The starting design is a 115-residue nanobody that sits against the strands and neighbouring loops of its target, the molybdopterin synthase sulfur carrier subunit from Acidobacteriota. Every structure here, and every gain, loss or lack of change, is computed rather than measured.

Target sequence: MSVTVFLSGHLKTFSNGDLEVPVVGEFANVGEALDSLWKIHPALRDRVLNEQGEIRTHVNIFAGTDDVKRLKGLQTRIDPGIELHIFNAVSGG

Starting nanobody: QLQLVESGGGLVQAGGSMRLSCAASRNIEYFSVGWHRQAPGKQRELVAKIFGGSTDYADSVKGRFTISRDNTKNTVYLQMNSLKVEDTAVYYCAAELGDTPKYYWGQGTQVTVSS

Structure prediction before any mutation:
């Protein structure tokens, strides 16, 4: 299956300039797709996950247009062709 | 999926004002929402953008246009004052999750400024 990961421009230096990253494999959930993302761009992991392997407080991940924090987090199920979006929440609004 | 519907366009006299609305089909709290415009024969350009509490404007509209949002109505507005003939264009609402490079576009609304 193919999953496309869209990255915030603030992550550009951690993905060698790539803000649209296709990930290929068999993934039951968001976490497994991200594990494959780390193999492509290892520097991204610490920007997205904390030392406990949890999504950082200020980081949002969307599966399509659904916030995974309102679902099952990294265990949120994904289907072939889903888009993942990774960005920081905006403060000061 | 996110759907965006623009409204409020039409014909206005130079020096006049007009307000555009962009209604979203769902909550837009985590979306960056902007207005782009395309005049005949020109490339589409960003006019104004809002994400959280931050706004950004093209130099050509600073001081004349104001972007705002009402998250309770899932709506973004563009208040356009002191309109010029050069502001004549199709205005498009666009949104992206945070600042990730996947856009959702409306179909556009025509703004025509007559002298």
């Amino acid at each position: 299956m193919s999953v496309t990961v869209f990255l915030s421009g603030h992550l550009k230096t951690f993905s060698n300039g790539d803000l649209e990253v296709p990930v290929v494999g068999e993934f039951a959930n968001v976490g497994e797709a991200l594990d494959s993302l780390w193999k492509i761009h290892p520097a991204l992991r610490d920007r997205v996950l904390n030392e406990q392997g949890e999504i950082r407080t200020h980081v949002n991940i969307f599966a399509g247009t659904d916030d995974v924090k309102r679902l099952k987090g990294l265990q949120t199920r994904i289907d072939p062709g889903i888009e993942l979006h990774i960005f920081n929440a905006v403060s000061g609004g | 999926q996110l759907q965006l519907v623009e409204s409020g366009g039409g014909l206005v006299q130079a020096g006049g004002s007009m307000r555009l609305s962009c209604a979203a089909s769902r909550n837009i709290e985590y979306f960056s929402v902007g207005w782009h415009r395309q005049a005949p024969g020109k490339q589409r350009e960003l006019v104004a953008k809002i994400f959280g509490g931050s706004t950004d404007y093209a130099d050509s509209v600073k001081g004349r246009f104001t972007i705002s949002r009402d998250n309770t109505k899932n709506t973004v507005y563009l208040q356009m004052n002191s309109l010029k003939v050069e502001d004549t264009a199709v205005y498009y609402c666009a949104a992206e999750l945070g600042d990730t490079p996947k856009y959702y576009w409306g179909q556009g609304t025509q703004v025509t400024v007559s002298s």

Numbering runs sequentially along each chain, with no antibody scheme. CDR3 supplies most of the contacts, lying across target F6, F62, H85 and F87 and forming a salt bridge from its K102 to target E83. In CDR1, R26 hydrogen-bonds to target T65 and pairs with target D66, while Y30 rests against target N60, F62 and F87. CDR2 reaches target V90. Each mutant is made from the best design so far, the parent, and compared with it.

## F31Y

Binder F31, in CDR1, leans on target T65, and F31Y adds a hydroxyl to its ring. The predicted effect is to reduce binding relative to the parent. The mutant has no reliable placement, so I can only suggest that the hydroxyl lacks room or a partner.

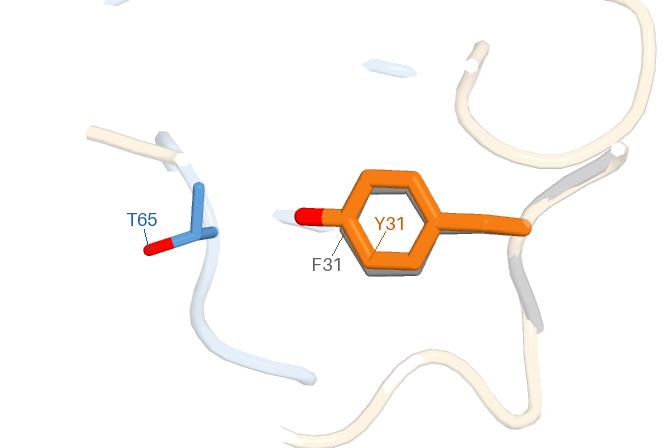
F31Y beside target T65, with the old side chain in gray, the new one in orange and the target in blue. Dashes in these pictures mark polar contacts in a single prediction; some don't hold up in repeat predictions, and the text doesn't count them.

## F51Y

F51Y makes the same addition in CDR2, where binder F51 lies against target V90. Predicted binding moves in neither direction to speak of, and the parent stays. Tyrosine keeps the V90 contact, which suggests that the ring does the work and the hydroxyl is simply tolerated.

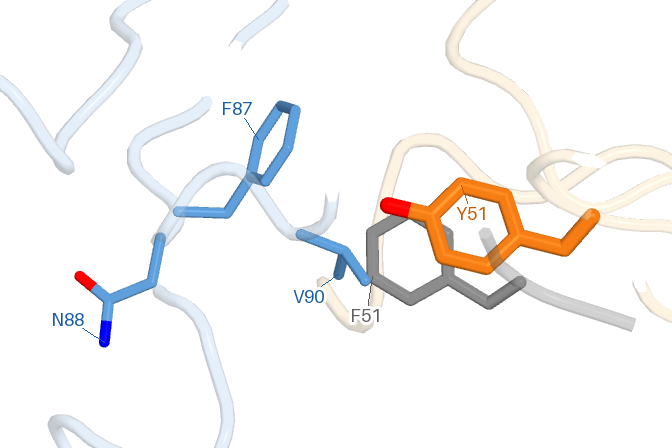
F51Y with target F87, N88 and V90.

## T100S

Binder T100, in CDR3, nestles against target F6, L7 and F87 and hydrogen-bonds to target H85. T100S keeps the hydroxyl and removes the methyl. The prediction is strongly unfavorable, with no dependable pose. My reading is that the methyl fills a small hydrophobic space that serine leaves empty.

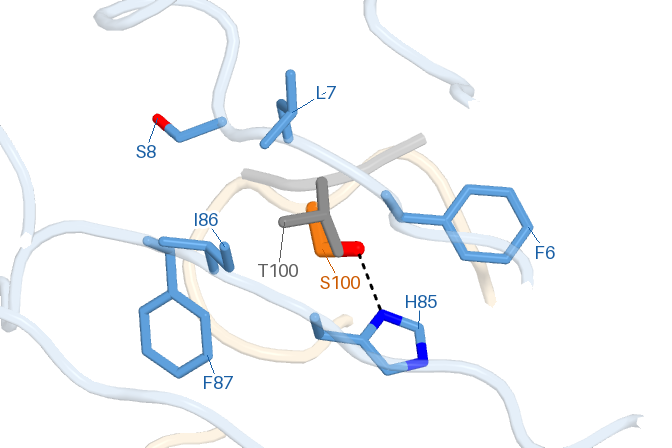
T100S among target F6, L7, S8, H85, I86 and F87.

## L97V

L97V shortens the CDR3 leucine that lies over target F62, H85 and F87. Predicted affinity sinks far below the parent's, and the complex becomes uncertain. Valine is still hydrophobic, but it branches closer to the backbone and probably cannot reach across those rings.

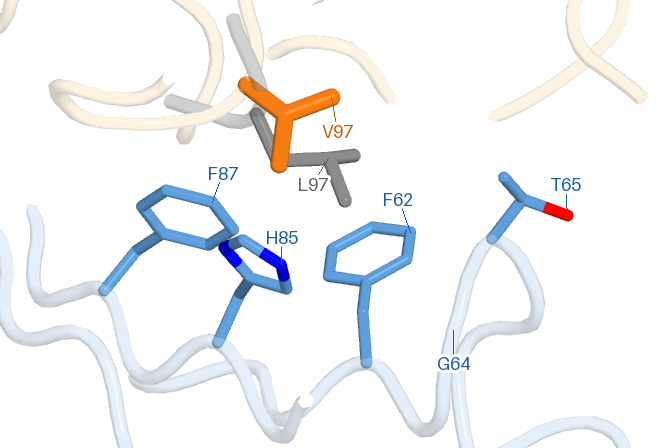
L97V with target F62, G64, T65, H85 and F87.

## F51L

F51L trades the binder ring on target V90 for an aliphatic side chain. What this does to modelled binding is reduce it sharply. There is no trustworthy pose to inspect, but hydrophobicity alone seems a poor substitute for the reach and flat face of the ring.

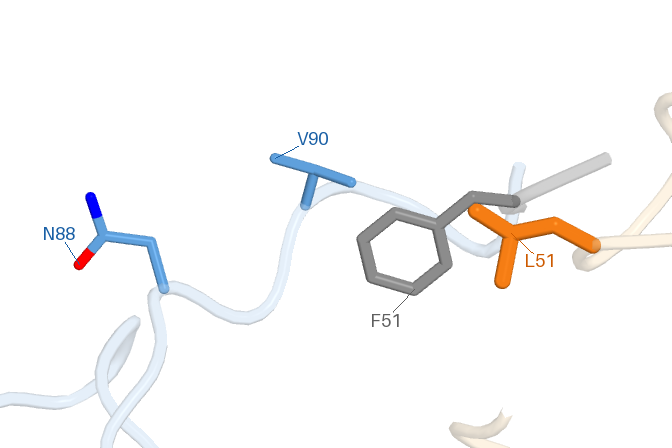
F51L near target N88 and V90.

## G53E

Binder G53, in CDR2, only grazes G93 at the end of the target chain. G53E gives it an acidic side chain. The predicted direction for binding is upward, and this mutant becomes the parent. E53 makes no lasting contact with the target, so the contacts do not explain the gain. Replacing glycine may restrict the loop, though that is conjecture.

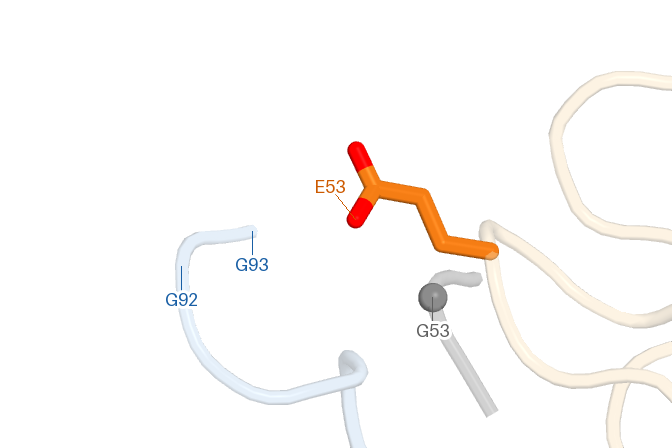
G53E near target G92 and G93.

## Y104K

Binder Y104, at the end of CDR3, rests on target T65. Y104K replaces its ring with a flexible, positively charged chain. This is computed to be very unfavorable, and the nanobody has no well-defined position. Lysine probably cannot offer T65 the broad surface that tyrosine does.

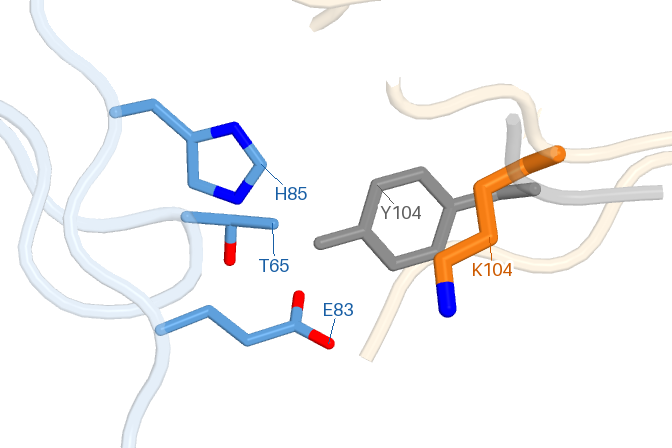
Y104K with target T65, E83 and H85.

## D99I

Binder D99, in CDR3, sits against target S8 and hydrogen-bonds both to it and to the backbone of target G9. D99I makes the side chain branched and nonpolar. Affinity is expected to fall far below the parent's. No convincing pose emerges, but an isoleucine side chain cannot accept hydrogen bonds, and their loss is a likely cause.

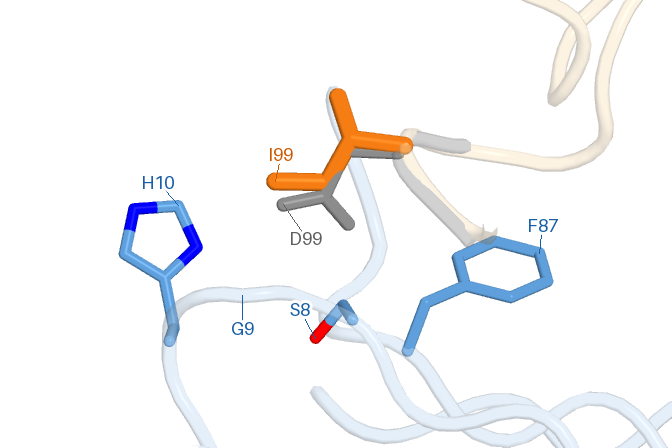
D99I with target S8, G9, H10 and F87.

## T100M

In the G53E parent, binder T100 still touches target F6, L7 and F87, although its hydrogen bond to target H85 is not evident. T100M makes it longer and more hydrophobic. The effect is to cut predicted binding severely, leaving the docking unresolved. Methionine may be too long for the space, and it also gives up the hydroxyl.

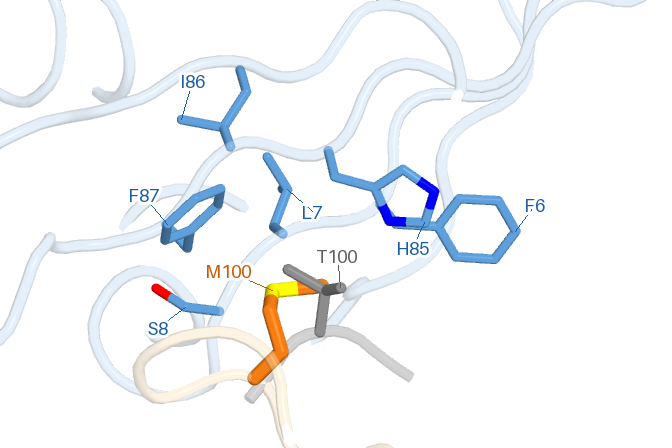
T100M among target F6, L7, S8, H85, I86 and F87.

## T100Q

T100Q offers a longer but still polar side chain where the binder threonine meets target F6, L7 and F87. Modelled binding goes steeply downward, with no secure placement. I suspect the amide is both bulky and costly to bury among those hydrophobic residues.

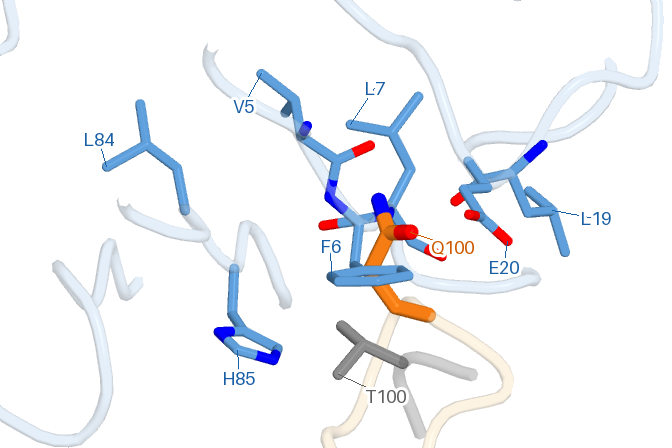
T100Q laid onto the earlier design's pose, with target V5, F6, L7, L19, E20, L84 and H85.

## F51L on the G53E parent

Binder F51 still lies on target V90, and F51L is now made with G53E present. The prediction is unfavorable, though by less than on the starting design. L51 has no persistent target contact, and binder Y30 loses its contact with target N60. The ring at 51 may therefore help seat CDR1 as well as cover V90.

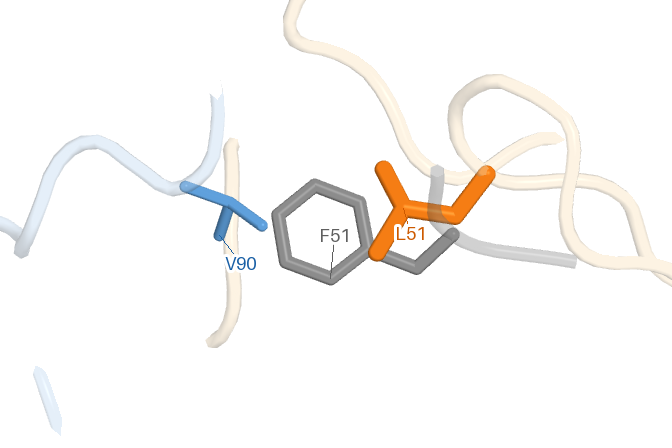
F51L beside target V90.

## T100I

T100I keeps the branching of the binder threonine against target F6, L7 and F87, but puts an ethyl group in place of the hydroxyl. Computed affinity drops far beneath the parent's, and the pose is unreliable. Branching alone is apparently insufficient; the extra bulk, the missing hydroxyl or both could be responsible.

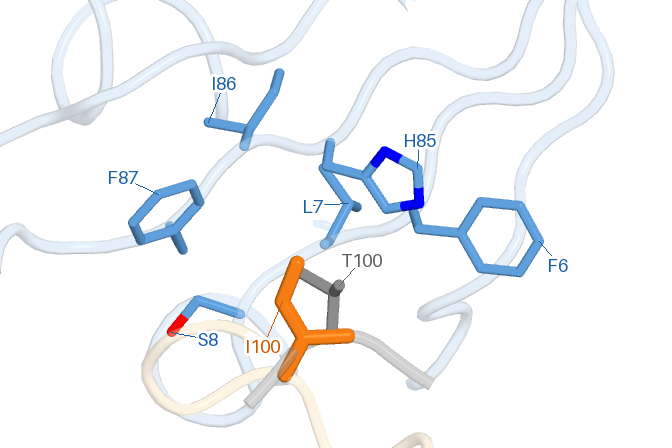
T100I among target F6, L7, S8, H85, I86 and F87.

## P101Y

Binder P101, in CDR3, fits against target F6 and L19. P101Y substitutes a large aromatic residue. What the mutation does in the prediction is weaken binding greatly, with no clear bound arrangement. Proline is compact and constrains the backbone, and either property could matter for laying this loop on the target.

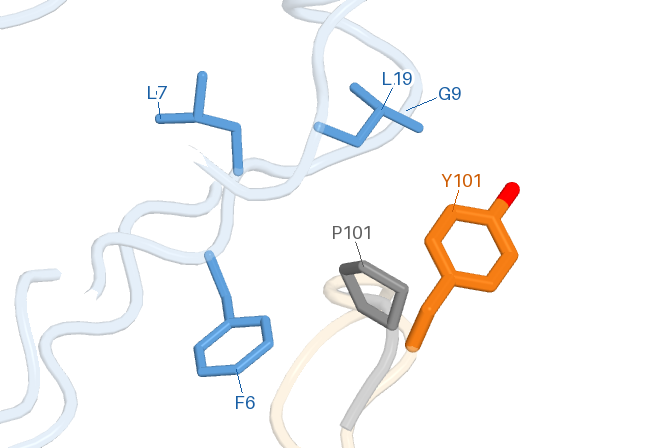
P101Y with target F6, L7, G9 and L19.

## P101F

P101F replaces the same proline, against target F6 and L19, with a ring that lacks tyrosine's hydroxyl. Predicted binding heads sharply down, and the complex is again poorly defined. This argues against the hydroxyl as the trouble in P101Y and points to bulk or lost backbone constraint.

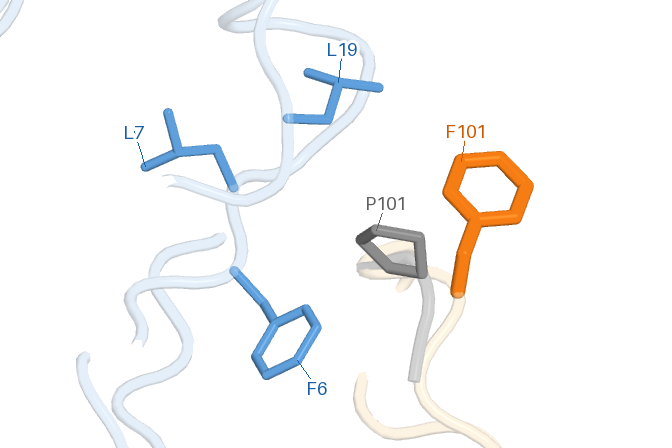
P101F with target F6, L7 and L19.

## F51S

F51S puts a small polar residue where the binder ring covers target V90. The change is modelled as unfavorable. S51 keeps no stable hold on the target, and binder Y30 comes away from target N60 and F87. As with leucine on this parent, removing the ring seems to unsettle CDR1.

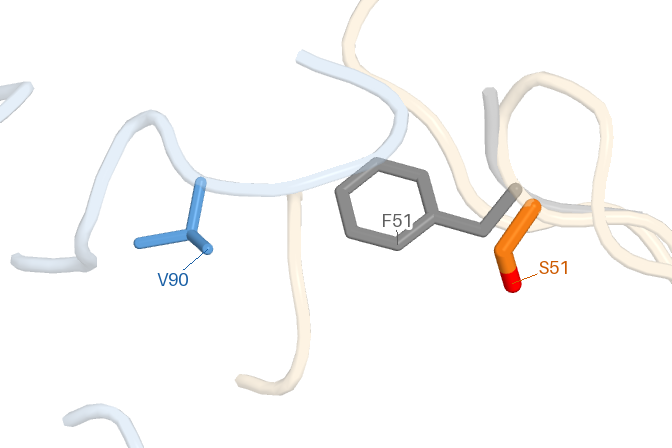
F51S beside target V90.

## D99H

D99H places an imidazole where the binder aspartate hydrogen-bonds to target S8 and the backbone of target G9. Predicted affinity falls below the parent's. H99 only brushes those residues, and a new contact between binder T100 and target S8 does not make up the difference. Target G9 begins a helical stretch, where exposed backbone NH groups often suit a carboxylate, which could explain why neither histidine nor isoleucine matches aspartate.

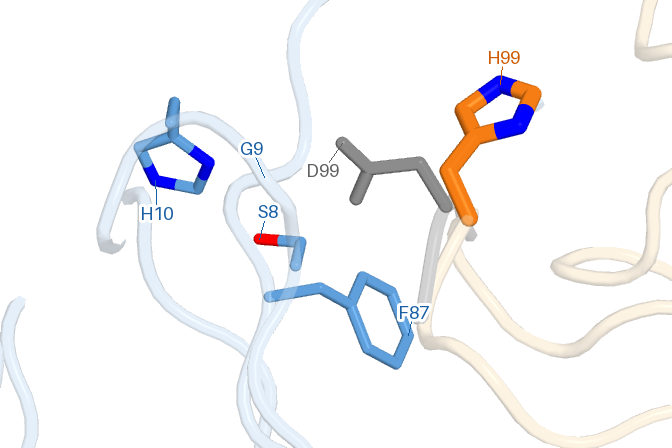
D99H with target S8, G9, H10 and F87.

## L97Y

Binder L97 contacts target F62, H85 and F87, and L97Y presents those rings with an aromatic partner. The computed effect is a large reduction in binding, with no credible pose. Taken with L97V, this suggests a site that selects for leucine's shape, with valine too short and tyrosine too large or rigid.

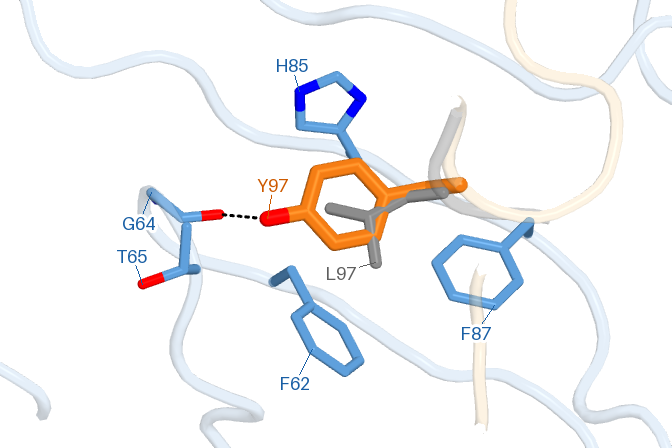
L97Y with target F62, G64, T65, H85 and F87.

## E96R

Binder E96, in CDR3, has no consistent contact with the target, and E96R reverses its charge. Predicted binding moves upward, so the mutation joins G53E in the parent. R96 has no consistent contact either, leaving the gain without a direct explanation. Longer-range electrostatics or an effect on loop shape are possibilities.

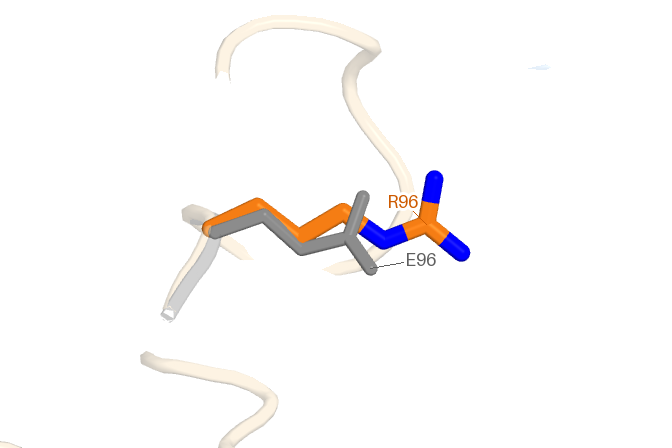
E96R, with no target residue close enough to be drawn.

## T100S on the G53E+E96R parent

In this parent, binder T100 lies against target F6, L7 and F87 and again hydrogen-bonds to target H85. T100S takes away its methyl. The prediction is strongly unfavorable. S100 retains the hydrogen bond but loses the packing, which supports the idea that the methyl matters. Since the larger replacements also fare badly, threonine appears to be a close fit.

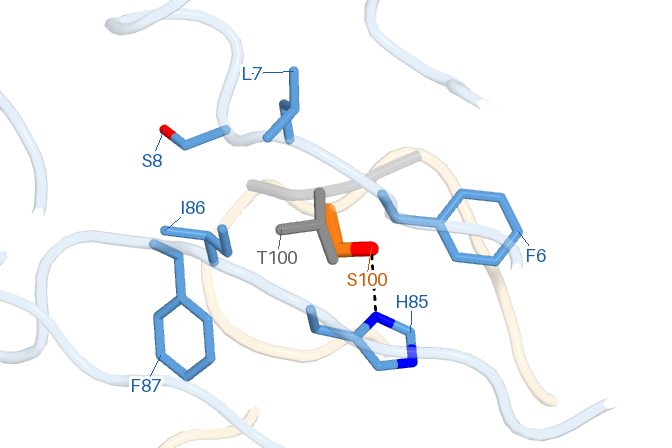
T100S among target F6, L7, S8, H85, I86 and F87.

## The resulting design

The best design is G53E+E96R, which is predicted to bind far better than the start. Its interface is modelled with confidence and shows the same contacts as the starting one, so both mutations seem to act indirectly.

Final nanobody: QLQLVESGGGLVQAGGSMRLSCAASRNIEYFSVGWHRQAPGKQRELVAKIFGESTDYADSVKGRFTISRDNTKNTVYLQMNSLKVEDTAVYYCAARLGDTPKYYWGQGTQVTVSS

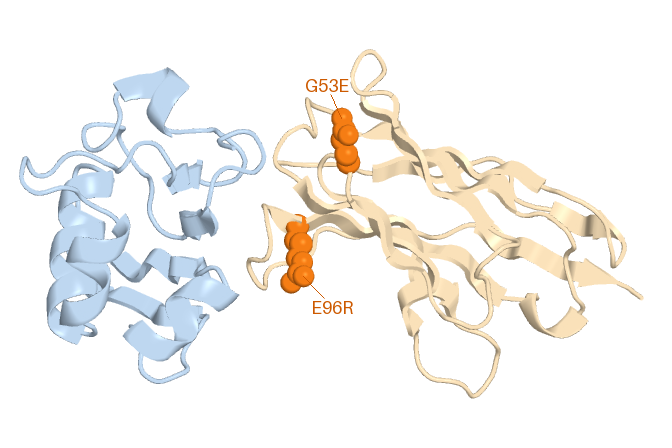
The whole final complex, with the target in pale blue, the binder in pale orange and the side chains changed by G53E+E96R as orange spheres.

## What this target wants

The predictions favor a CDR3 that closely fits the target's aromatic strand surface. That means binder leucine at 97 over target F62, H85 and F87, threonine at 100 against target F6, L7 and F87, and proline at 101 on target F6 and L19. Aspartate at binder 99 supplies the hydrogen bonds to target S8 and G9.

Around this core they favor aromatic rings on the binder: phenylalanine at 31 and tyrosine at 104 against target T65, and either of the two at 51 against target V90. Binder R26, Y30 and K102 add salt bridges and packing, but are never mutated, so their individual importance is untested.

The changes to avoid, on these predictions, are shrinking or enlarging binder 97 and 100, putting large rings at 101, removing the carboxylate at 99 or the rings at 51 and 104, and adding a hydroxyl at 31. What they reward is keeping the contacting side chains intact, with glutamate at 53 and arginine at 96 just outside the interface.